# A nanobody against a nuclear transport factor 2 family protein

Let's begin with a histidine. It sits on a helix of our target, a nuclear transport factor 2 family protein from *Brochothrix thermosphacta*, and the starting nanobody meets it backbone to backbone. Every structure and effect we discuss is computed, and none has been measured in the laboratory.

Here is the target: MTIQLPDSVRNYFQASNTYESDILLDCFVEDAIFDDIGTIYTGRVAIKNHLVQENNDLNTHTSILKGVKVKDDYLVTAKVSGDFAGSPINFNFLFTTKNEKISKIKISLVD

And here is the starting nanobody: QVQLVESGGGLVQAGGSLRLSCAASGYTDNIARMGWFRQAPGKEREGVAAMYVPSGITLYADSVKGRFTISRDKGKNTVYLQMDSLKPEDTATYYCAAISRSSGGYSQLHWGQGTQVTVSS

Here is the predicted structure of the unmutated complex.
Amino acid sequence: MTIQLPDSVRNYFQASNTYESDILLDCFVEDAIFDDIGTIYTGRVAIKNHLVQENNDLNTHTSILKGVKVKDDYLVTAKVSGDFAGSPINFNFLFTTKNEKISKIKISLVD
Amino acid sequence: QVQLVESGGGLVQAGGSLRLSCAASGYTDNIARMGWFRQAPGKEREGVAAMYVPSGITLYADSVKGRFTISRDKGKNTVYLQMDSLKPEDTATYYCAAISRSSGGYSQLHWGQGTQVTVSS
């Protein structure tokens, strides 16, 4: 059985890697929450600004390794590389969707 | 505006230890990450260690795992880099860096002026 990720989740990763601000913004609901290993960004504009700026500053690239559905959420394990300590490293991205858009992402280390 | 001031660099023999400090001042309430980069002559700057400030989660370059430890003073926005079992290849200018979250979600990367670490064989 192939686990297919929602369009919003796939577009998130593609737009993150191409730094396409408008596409990234459209992946989220207006009041989305982004939990970056304990740092919380609220609202899709703040999330987009953070991602575009950080990705550019650190020259990041993210490659999906695995995606599974966990109850109503999508758990994506991805390898992130860039100009930061520990690169490359795997992170877990837990996506919650609402109306076919991302309402929450929680990023954590892979245990 | 965040200001970063490093200290603790110096000359040490291989196998020795040093402890670097980085004090953050200014608008420090929004610091999301702090860490250390290093740059040796003729090489690109590389990340050495980092800490996600709210969670305390730490990351290390493979070349320093088990030898270097990043830590933080709870009462201040000061991070430390304990460097043990130093090797000549650790010789570099070490830079403190911080990522702050500005209004509107923008991240800003701040740099200290650097401190020299020289490890003699």
């Amino acid at each position: 059985m192939t686990i297919q990720l929602p369009d919003s989740v796939r577009n998130y990763f593609q737009a993150s890697n191409t730094y396409e601000s408008d596409i990234l913004l459209d992946c989220f609901v207006e009041d989305a929450i982004f939990d970056d290993i304990g740092t919380i960004y609220t609202g899709r504009v703040a999330i987009k600004n953070h991602l575009v700026q950080e990705n550019n500053d650190l020259n990041t690239h993210t490659s999906i390794l695995k995606g599974v559905k966990v109850k109503d959420d999508y758990l994506v394990t991805a390898k992130v590389s860039g100009d930061f300590a520990g690169s490359p490293i795997n992170f877990n991205f837990l996506f919650t969707t609402k109306n076919e858009k991302i309402s929450k992402i929680k990023i954590s280390l892979v245990d | 505006q965040v200001q970063l001031v490093e200290s603790g660099g110096g000359l040490v023999q291989a196998g020795g230890s040093l402890r670097l400090s980085c004090a953050a001042s200014g608008y420090t309430d929004n610091i999301a990450r702090m860490g250390w980069f290093r740059q040796a002559p003729g090489k690109e700057r590389e990340g050495v260690a980092a800490m996600y400030v709210p969670s305390g989660i730490t990351l290390y370059a493979d070349s320093v795992k088990g030898r270097f430890t990043i830590s933080r003073d709870k009462g201040k926005n000061t991070v430390y880099l304990q460097m043990d079992s130093l090797k000549p290849e650790d010789t570099a200018t070490y830079y403190c860096a911080a990522i702050s979250r500005s209004s509107g979600g923008y991240s800003q990367l701040h740099w200290g002026q650097g401190t020299q670490v020289t490890v003699s064989s």

Numbering runs sequentially along each chain, without an antibody scheme. Our histidine is target H50, which the binder's CDR3 loop engages along with its neighbor N49. From CDR1, binder R33 forms salt bridges with target D36 and E54, while CDR2 covers target I37 and L109. Mutations are always in the binder, and each trial is compared with the reference, the best design so far.

## CDR3 and the helix

Trial 1 is Y106T, and predicted binding is essentially unchanged. The tyrosine rests against target N49 and hydrogen bonds to it, whereas threonine keeps only the packing. The backbone bond from binder G104 to N49 also goes, and binder L109 picks up target D57. Those bonds seem dispensable, or the new contact offsets them. We keep the starting design.

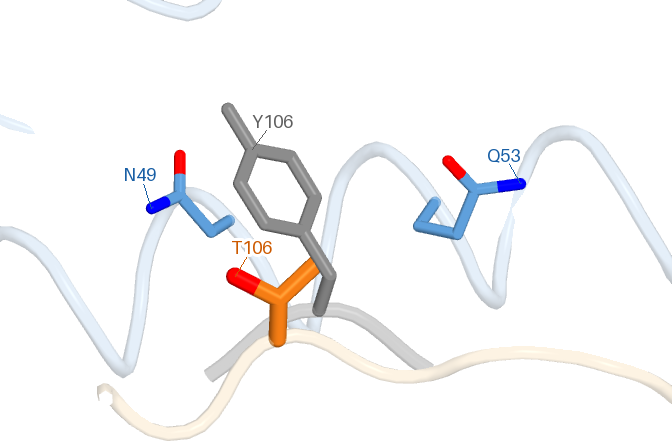
Y106T near target N49 and Q53, with the old side chain in gray, the new one in orange and target residues in blue. The close-ups each come from a single predicted structure, whose polar contacts are dashed; the text goes by what most predictions agree on, which may be fewer bonds.

Next door, trial 2 makes S107R, which is predicted to impair binding severely. Serine hydrogen bonds to target H50, but with arginine the nanobody cannot be placed reliably at all. Acidic target residues lie nearby, so a positive charge might look attractive. Perhaps this long side chain cannot fit in a way that satisfies its charge. The reference stands.

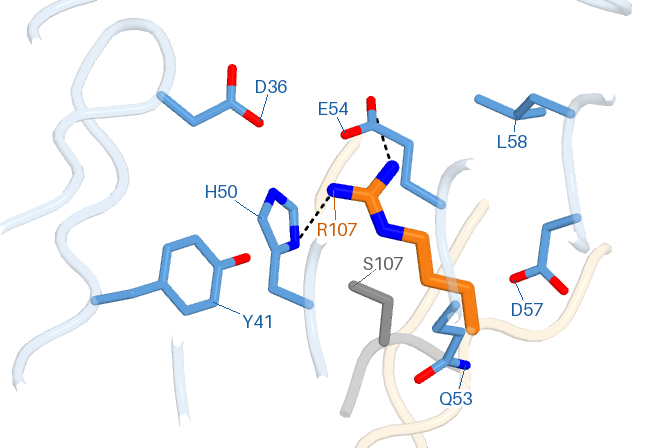
S107R among target D36, Y41, H50, Q53, E54 and D57.

## Around target I37 and T39

In trial 3, A32G is computed to be strongly unfavorable. This CDR1 alanine lays its methyl group on target T39, which glycine hardly reaches. Binder S55 also loses its hydrogen bond to target I37, binder I57 its packing there, and binder G104 its bond to target N49. New packing on target I89, H50 and D57 does not compensate. A more flexible CDR1 may shift the whole fit, and we keep alanine.

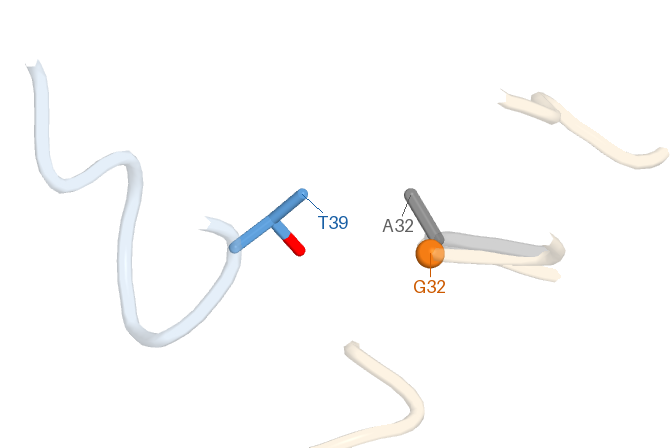
A32G beside target T39.

Trial 4 makes I57V in CDR2, and predicted binding is stronger. Valine touches the same target residues as isoleucine, I37 and L109, while binder S107 loses its hydrogen bond to target H50. The smaller hydrophobic group may settle more comfortably, but the contacts do not explain the gain. This design becomes the reference.

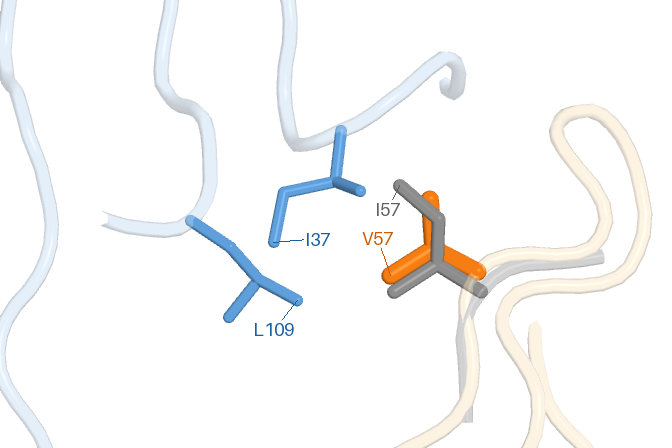
I57V against target I37 and L109.

Trial 5 combines A32G, Y52K and S107R, and predicted binding is greatly reduced. In the reference, binder A32 grazes target T39, Y52 lies on target I37, and S107 makes a backbone hydrogen bond to target Q53. The variant has no dependable placement and is dropped. A32G and S107R are each damaging alone, so we cannot tell what the lysine contributes.

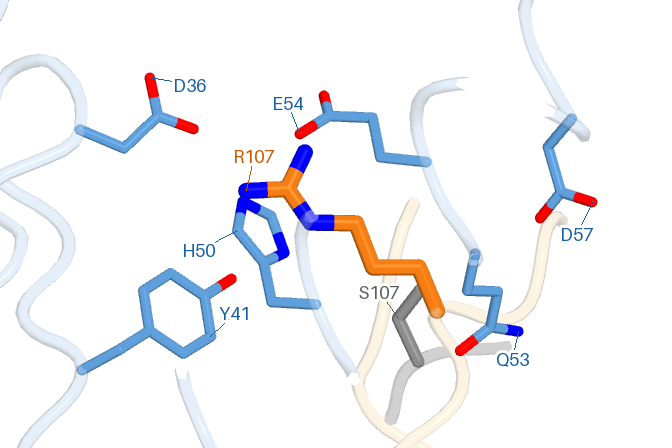
S107R near target D36, H50, Q53, E54 and D57, with the variant laid onto the earlier design's pose.

## The polar face and its edges

Trial 6 brings R101S, Y106Q and S107T, all in CDR3, and together they are predicted to improve binding. R101 lies across target T39 and Y41 and bonds to the backbone of I40, whereas serine both touches Y41 and hydrogen bonds to it. Position 106 trades its hold on target N49 for a hydrogen bond to Q53.

Threonine at 107 keeps the backbone bond to target Q53, restores the bond to H50, and nestles against H50 and E54. Elsewhere, binder framework residue F37 reaches target F84, and binder P54 reaches target T39. Compact hydroxyl groups appear to suit this polar surface, although no single mutation can take the credit. All three enter the reference.

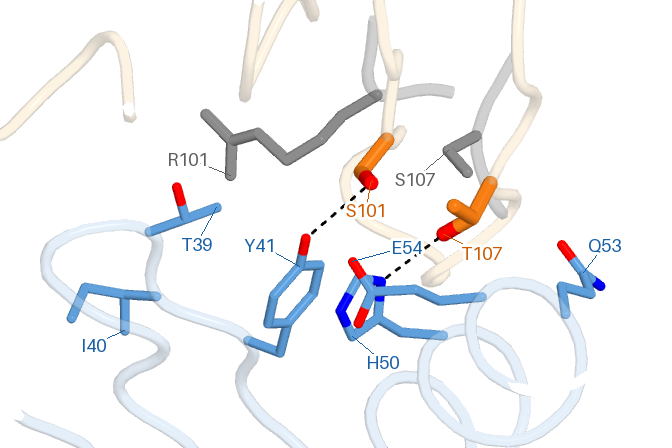
S107T and R101S with target T39, I40, Y41, H50, Q53 and E54.

With R33L, L59I and G104W in trial 7, predicted binding is weaker. Leucine at 33 gives up the salt bridges to target D36 and E54 and finds no lasting contact. Isoleucine at 59 keeps target L109 and adds I89, while tryptophan at 104 simply retains the backbone bond to target N49. Binder P54 slips off target T39. The lost charge pairing is the likeliest cause, and none of the mutations is kept.

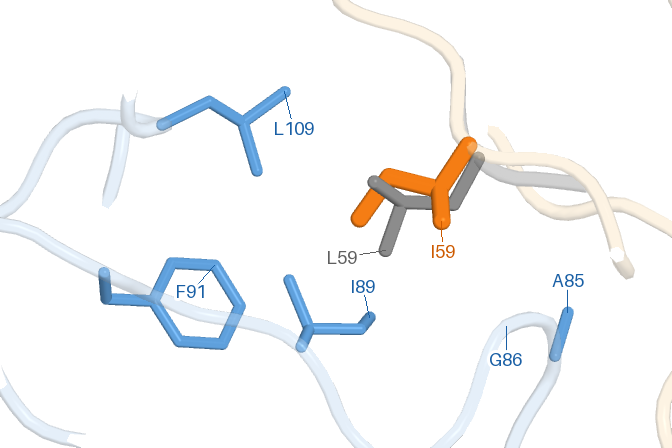
L59I among target A85, G86, I89, F91 and L109.

Trial 8, with R33L, S55M and T58S, is computed to be highly unfavorable. Again the salt bridges disappear. In CDR2, methionine at 55 leans on target I37 and G38 but cannot replace serine's hydrogen bond to the I37 backbone, and position 58 loses a faint touch on target L109. Binder S101 and T107 lose their bonds to target Y41 and H50, and binder P54 leaves target T39. This wider loss of polar contacts may explain the larger penalty. The reference stays.

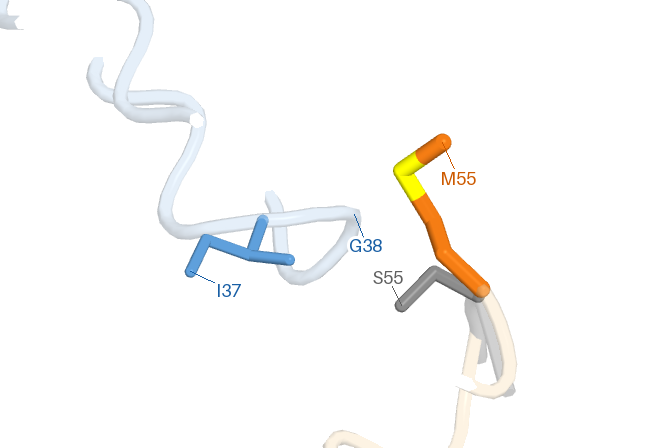
S55M beside target I37 and G38.

Trial 9 is S101Y, which leaves predicted binding about the same. Tyrosine spreads over target T39 and Y41 but lacks serine's hydrogen bond to Y41. Meanwhile, binder T107 loses its bond to target H50 and its contact with E54. Added packing may roughly balance these losses, and serine remains.

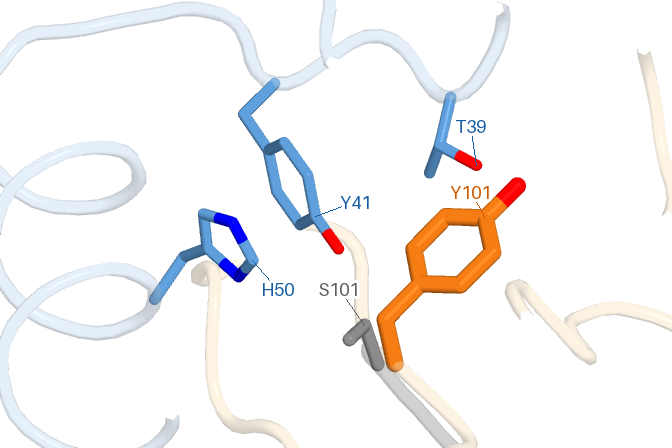
S101Y with target T39, Y41 and H50.

For trial 10 we have R33K, P54A and G104T, and predicted binding is improved. Lysine preserves the salt bridges to target D36 and E54, which suggests that charge matters more here than arginine's shape. Alanine at 54 only brushes target G38 and T39, where proline sits snugly, and threonine at 104 keeps the backbone bond to target N49. Binder I99 gains contact with target E54 as binder A32 eases off target T39. These contacts do not single out a cause. We carry all three mutations forward.

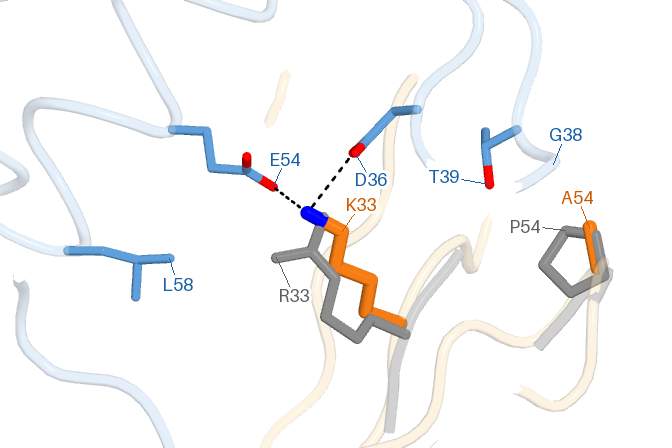
R33K and P54A with target D36, G38, T39, E54 and L58.

## The hydrophobic patch and the helix

Trial 11 makes L59K, and predicted binding is far weaker. This CDR2 leucine sits against target L109, on a strand, and with lysine no reliable complex emerges. The likely problem is a charge placed against a hydrophobic surface with no partner to repay its lost hydration. Leucine stays.

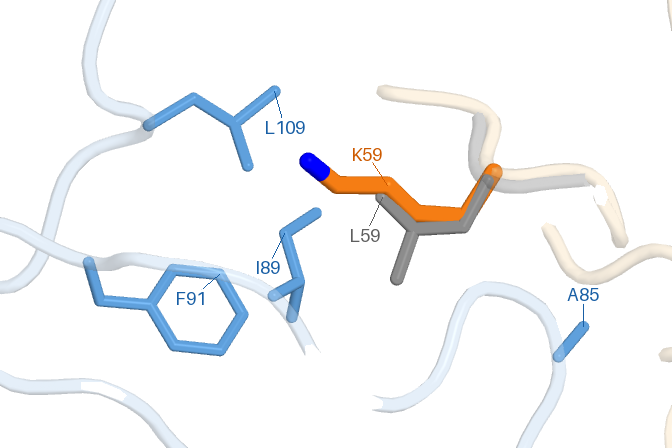
L59K near target A85, I89, F91 and L109, with the variant superimposed on the earlier design's pose.

In trial 12, L59Q, T107I and L109H together are predicted to impair binding greatly. In the reference, binder L59 contacts target L109, T107 hydrogen bonds to target H50, and the binder's own L109 rests on target D57. The variant's placement is too uncertain to read contacts from. A polar group on the hydrophobic patch and the missing hydroxyl at 107 are both plausible causes, and the histidine may contribute. We keep none of them.

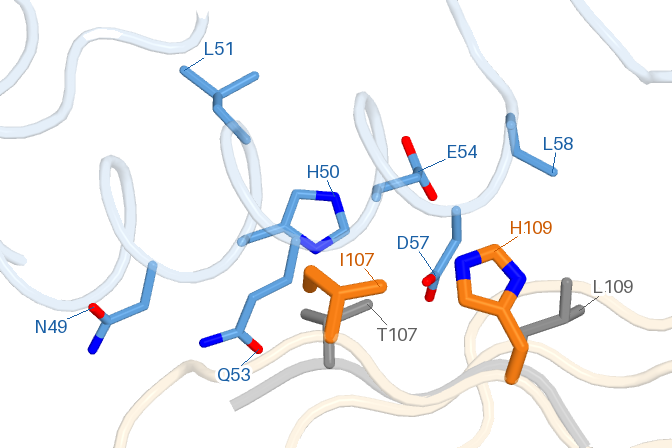
T107I and L109H near target H50, Q53, E54 and D57, with the variant laid onto the earlier design's pose.

Y52F, in trial 13, is computed to be roughly neutral. Phenylalanine covers target I37 as tyrosine does, and binder A54 settles against target G38. The ring therefore seems to do the work, with little help from the hydroxyl. The reference retains tyrosine.

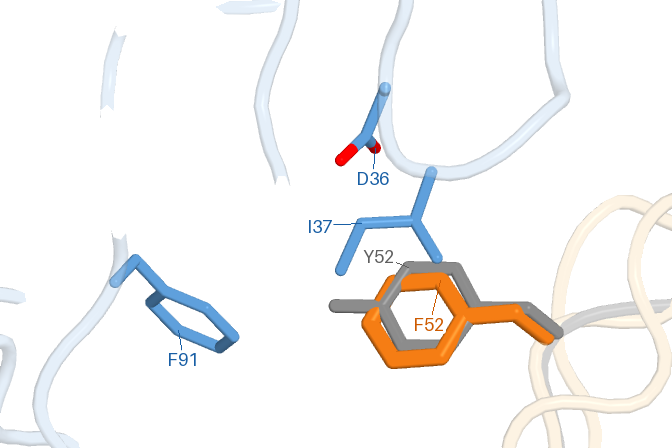
Y52F with target D36, I37 and F91.

Trial 14 combines A32T, Q106L and T107Y, and predicted binding is reduced. Threonine at 32 makes firmer contact with target T39, but leucine at 106 loses the hydrogen bond to target Q53. Tyrosine at 107 stretches over target H50, Q53, E54 and D57 without threonine's hydrogen bonds. Binder F37 also leaves target D83 and F84, and binder I99 leaves target E54. Bulk seems a poor substitute for hydrogen bonding along this helix, and the variant is set aside.

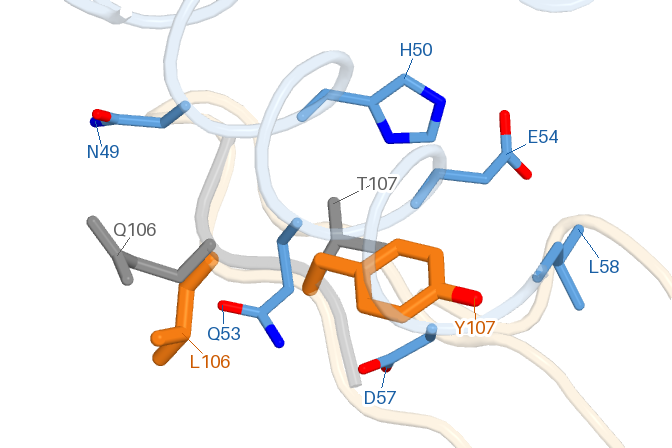
T107Y and Q106L along target N49, H50, Q53, E54, D57 and L58.

Trial 15 is Y52M, and it is computed to be very unfavorable. Tyrosine lies against target I37, while the methionine variant finds no convincing binding position. Since phenylalanine is tolerated, hydrophobicity alone appears insufficient, and the site probably needs a flat, rigid ring. Tyrosine stays.

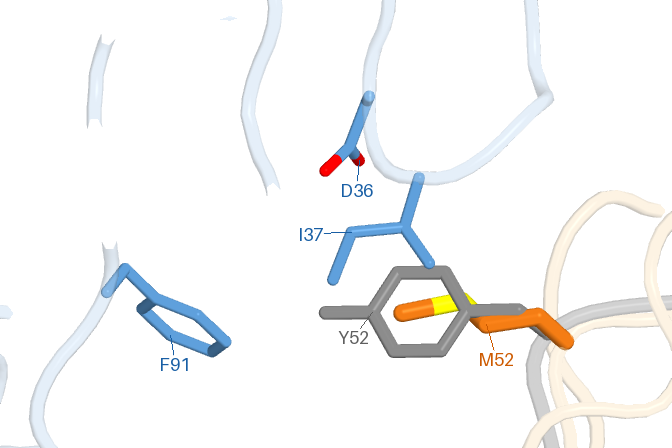
Y52M near target D36, I37 and F91, with the variant overlaid on the earlier design's pose.

With V57S, I99Y and T104S in trial 16, predicted binding is much weaker. In the reference, binder V57 touches target I37 and L109, I99 touches target E54, and T104 makes a backbone bond to target N49. The variant cannot be positioned with any certainty. Serine may be too polar at 57, or tyrosine too large at 99, but the mutations are not separated. The reference holds.

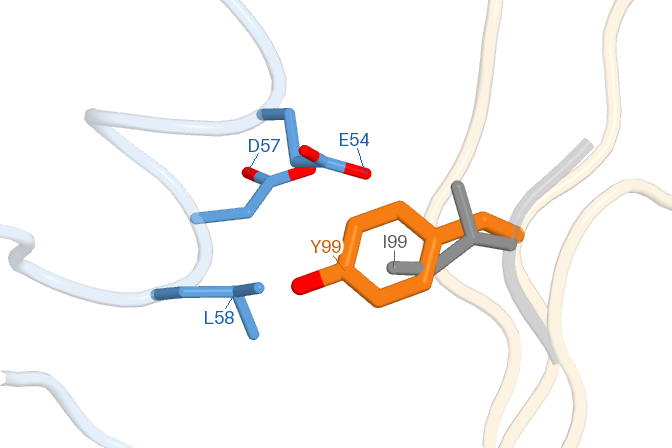
I99Y near target E54, D57 and L58, with the variant laid onto the earlier design's pose.

## The whole interface

The best design comes from trial 10 and carries R33K, P54A, I57V, R101S, G104T, Y106Q and S107T. Its predicted binding is much stronger than that of the starting nanobody, and its interface is modelled with confidence.

Here is its sequence: QVQLVESGGGLVQAGGSLRLSCAASGYTDNIAKMGWFRQAPGKEREGVAAMYVASGVTLYADSVKGRFTISRDKGKNTVYLQMDSLKPEDTATYYCAAISSSSTGQTQLHWGQGTQVTVSS

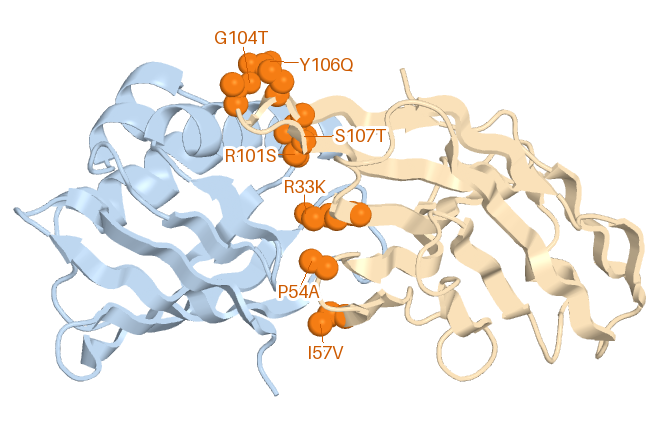
The final complex, with the target in pale blue, the binder in pale orange and side chains that differ from the start as orange spheres.

So what does this target want? The predictions favor a positive charge at binder position 33, facing target D36 and E54. Over target I37 and L109, they favor a largely hydrophobic CDR2, with an aromatic ring at 52, valine at 57 and leucine at 59, alongside a serine at 55 that bonds to the target backbone.

In CDR3, they favor modestly sized polar side chains as a set: serine at 101 for target Y41 and H50, glutamine at 106 for target Q53, and threonine at 107 for target H50. Binder positions 104 and 105 hold the helix through backbone hydrogen bonds. Further packing comes from binder I99 and L109 on target E54 and D57, and from binder F37 on target D83 and F84.

The clearest things to avoid are glycine at 32, methionine at 52, lysine at 59 and arginine at 107, each predicted to be very costly alone. With less certainty, because the evidence comes from combined mutations, the predictions also argue against removing the charge at 33, making 57 or 59 polar, or replacing the hydrogen bonds at 55, 106 and 107 with hydrophobic bulk.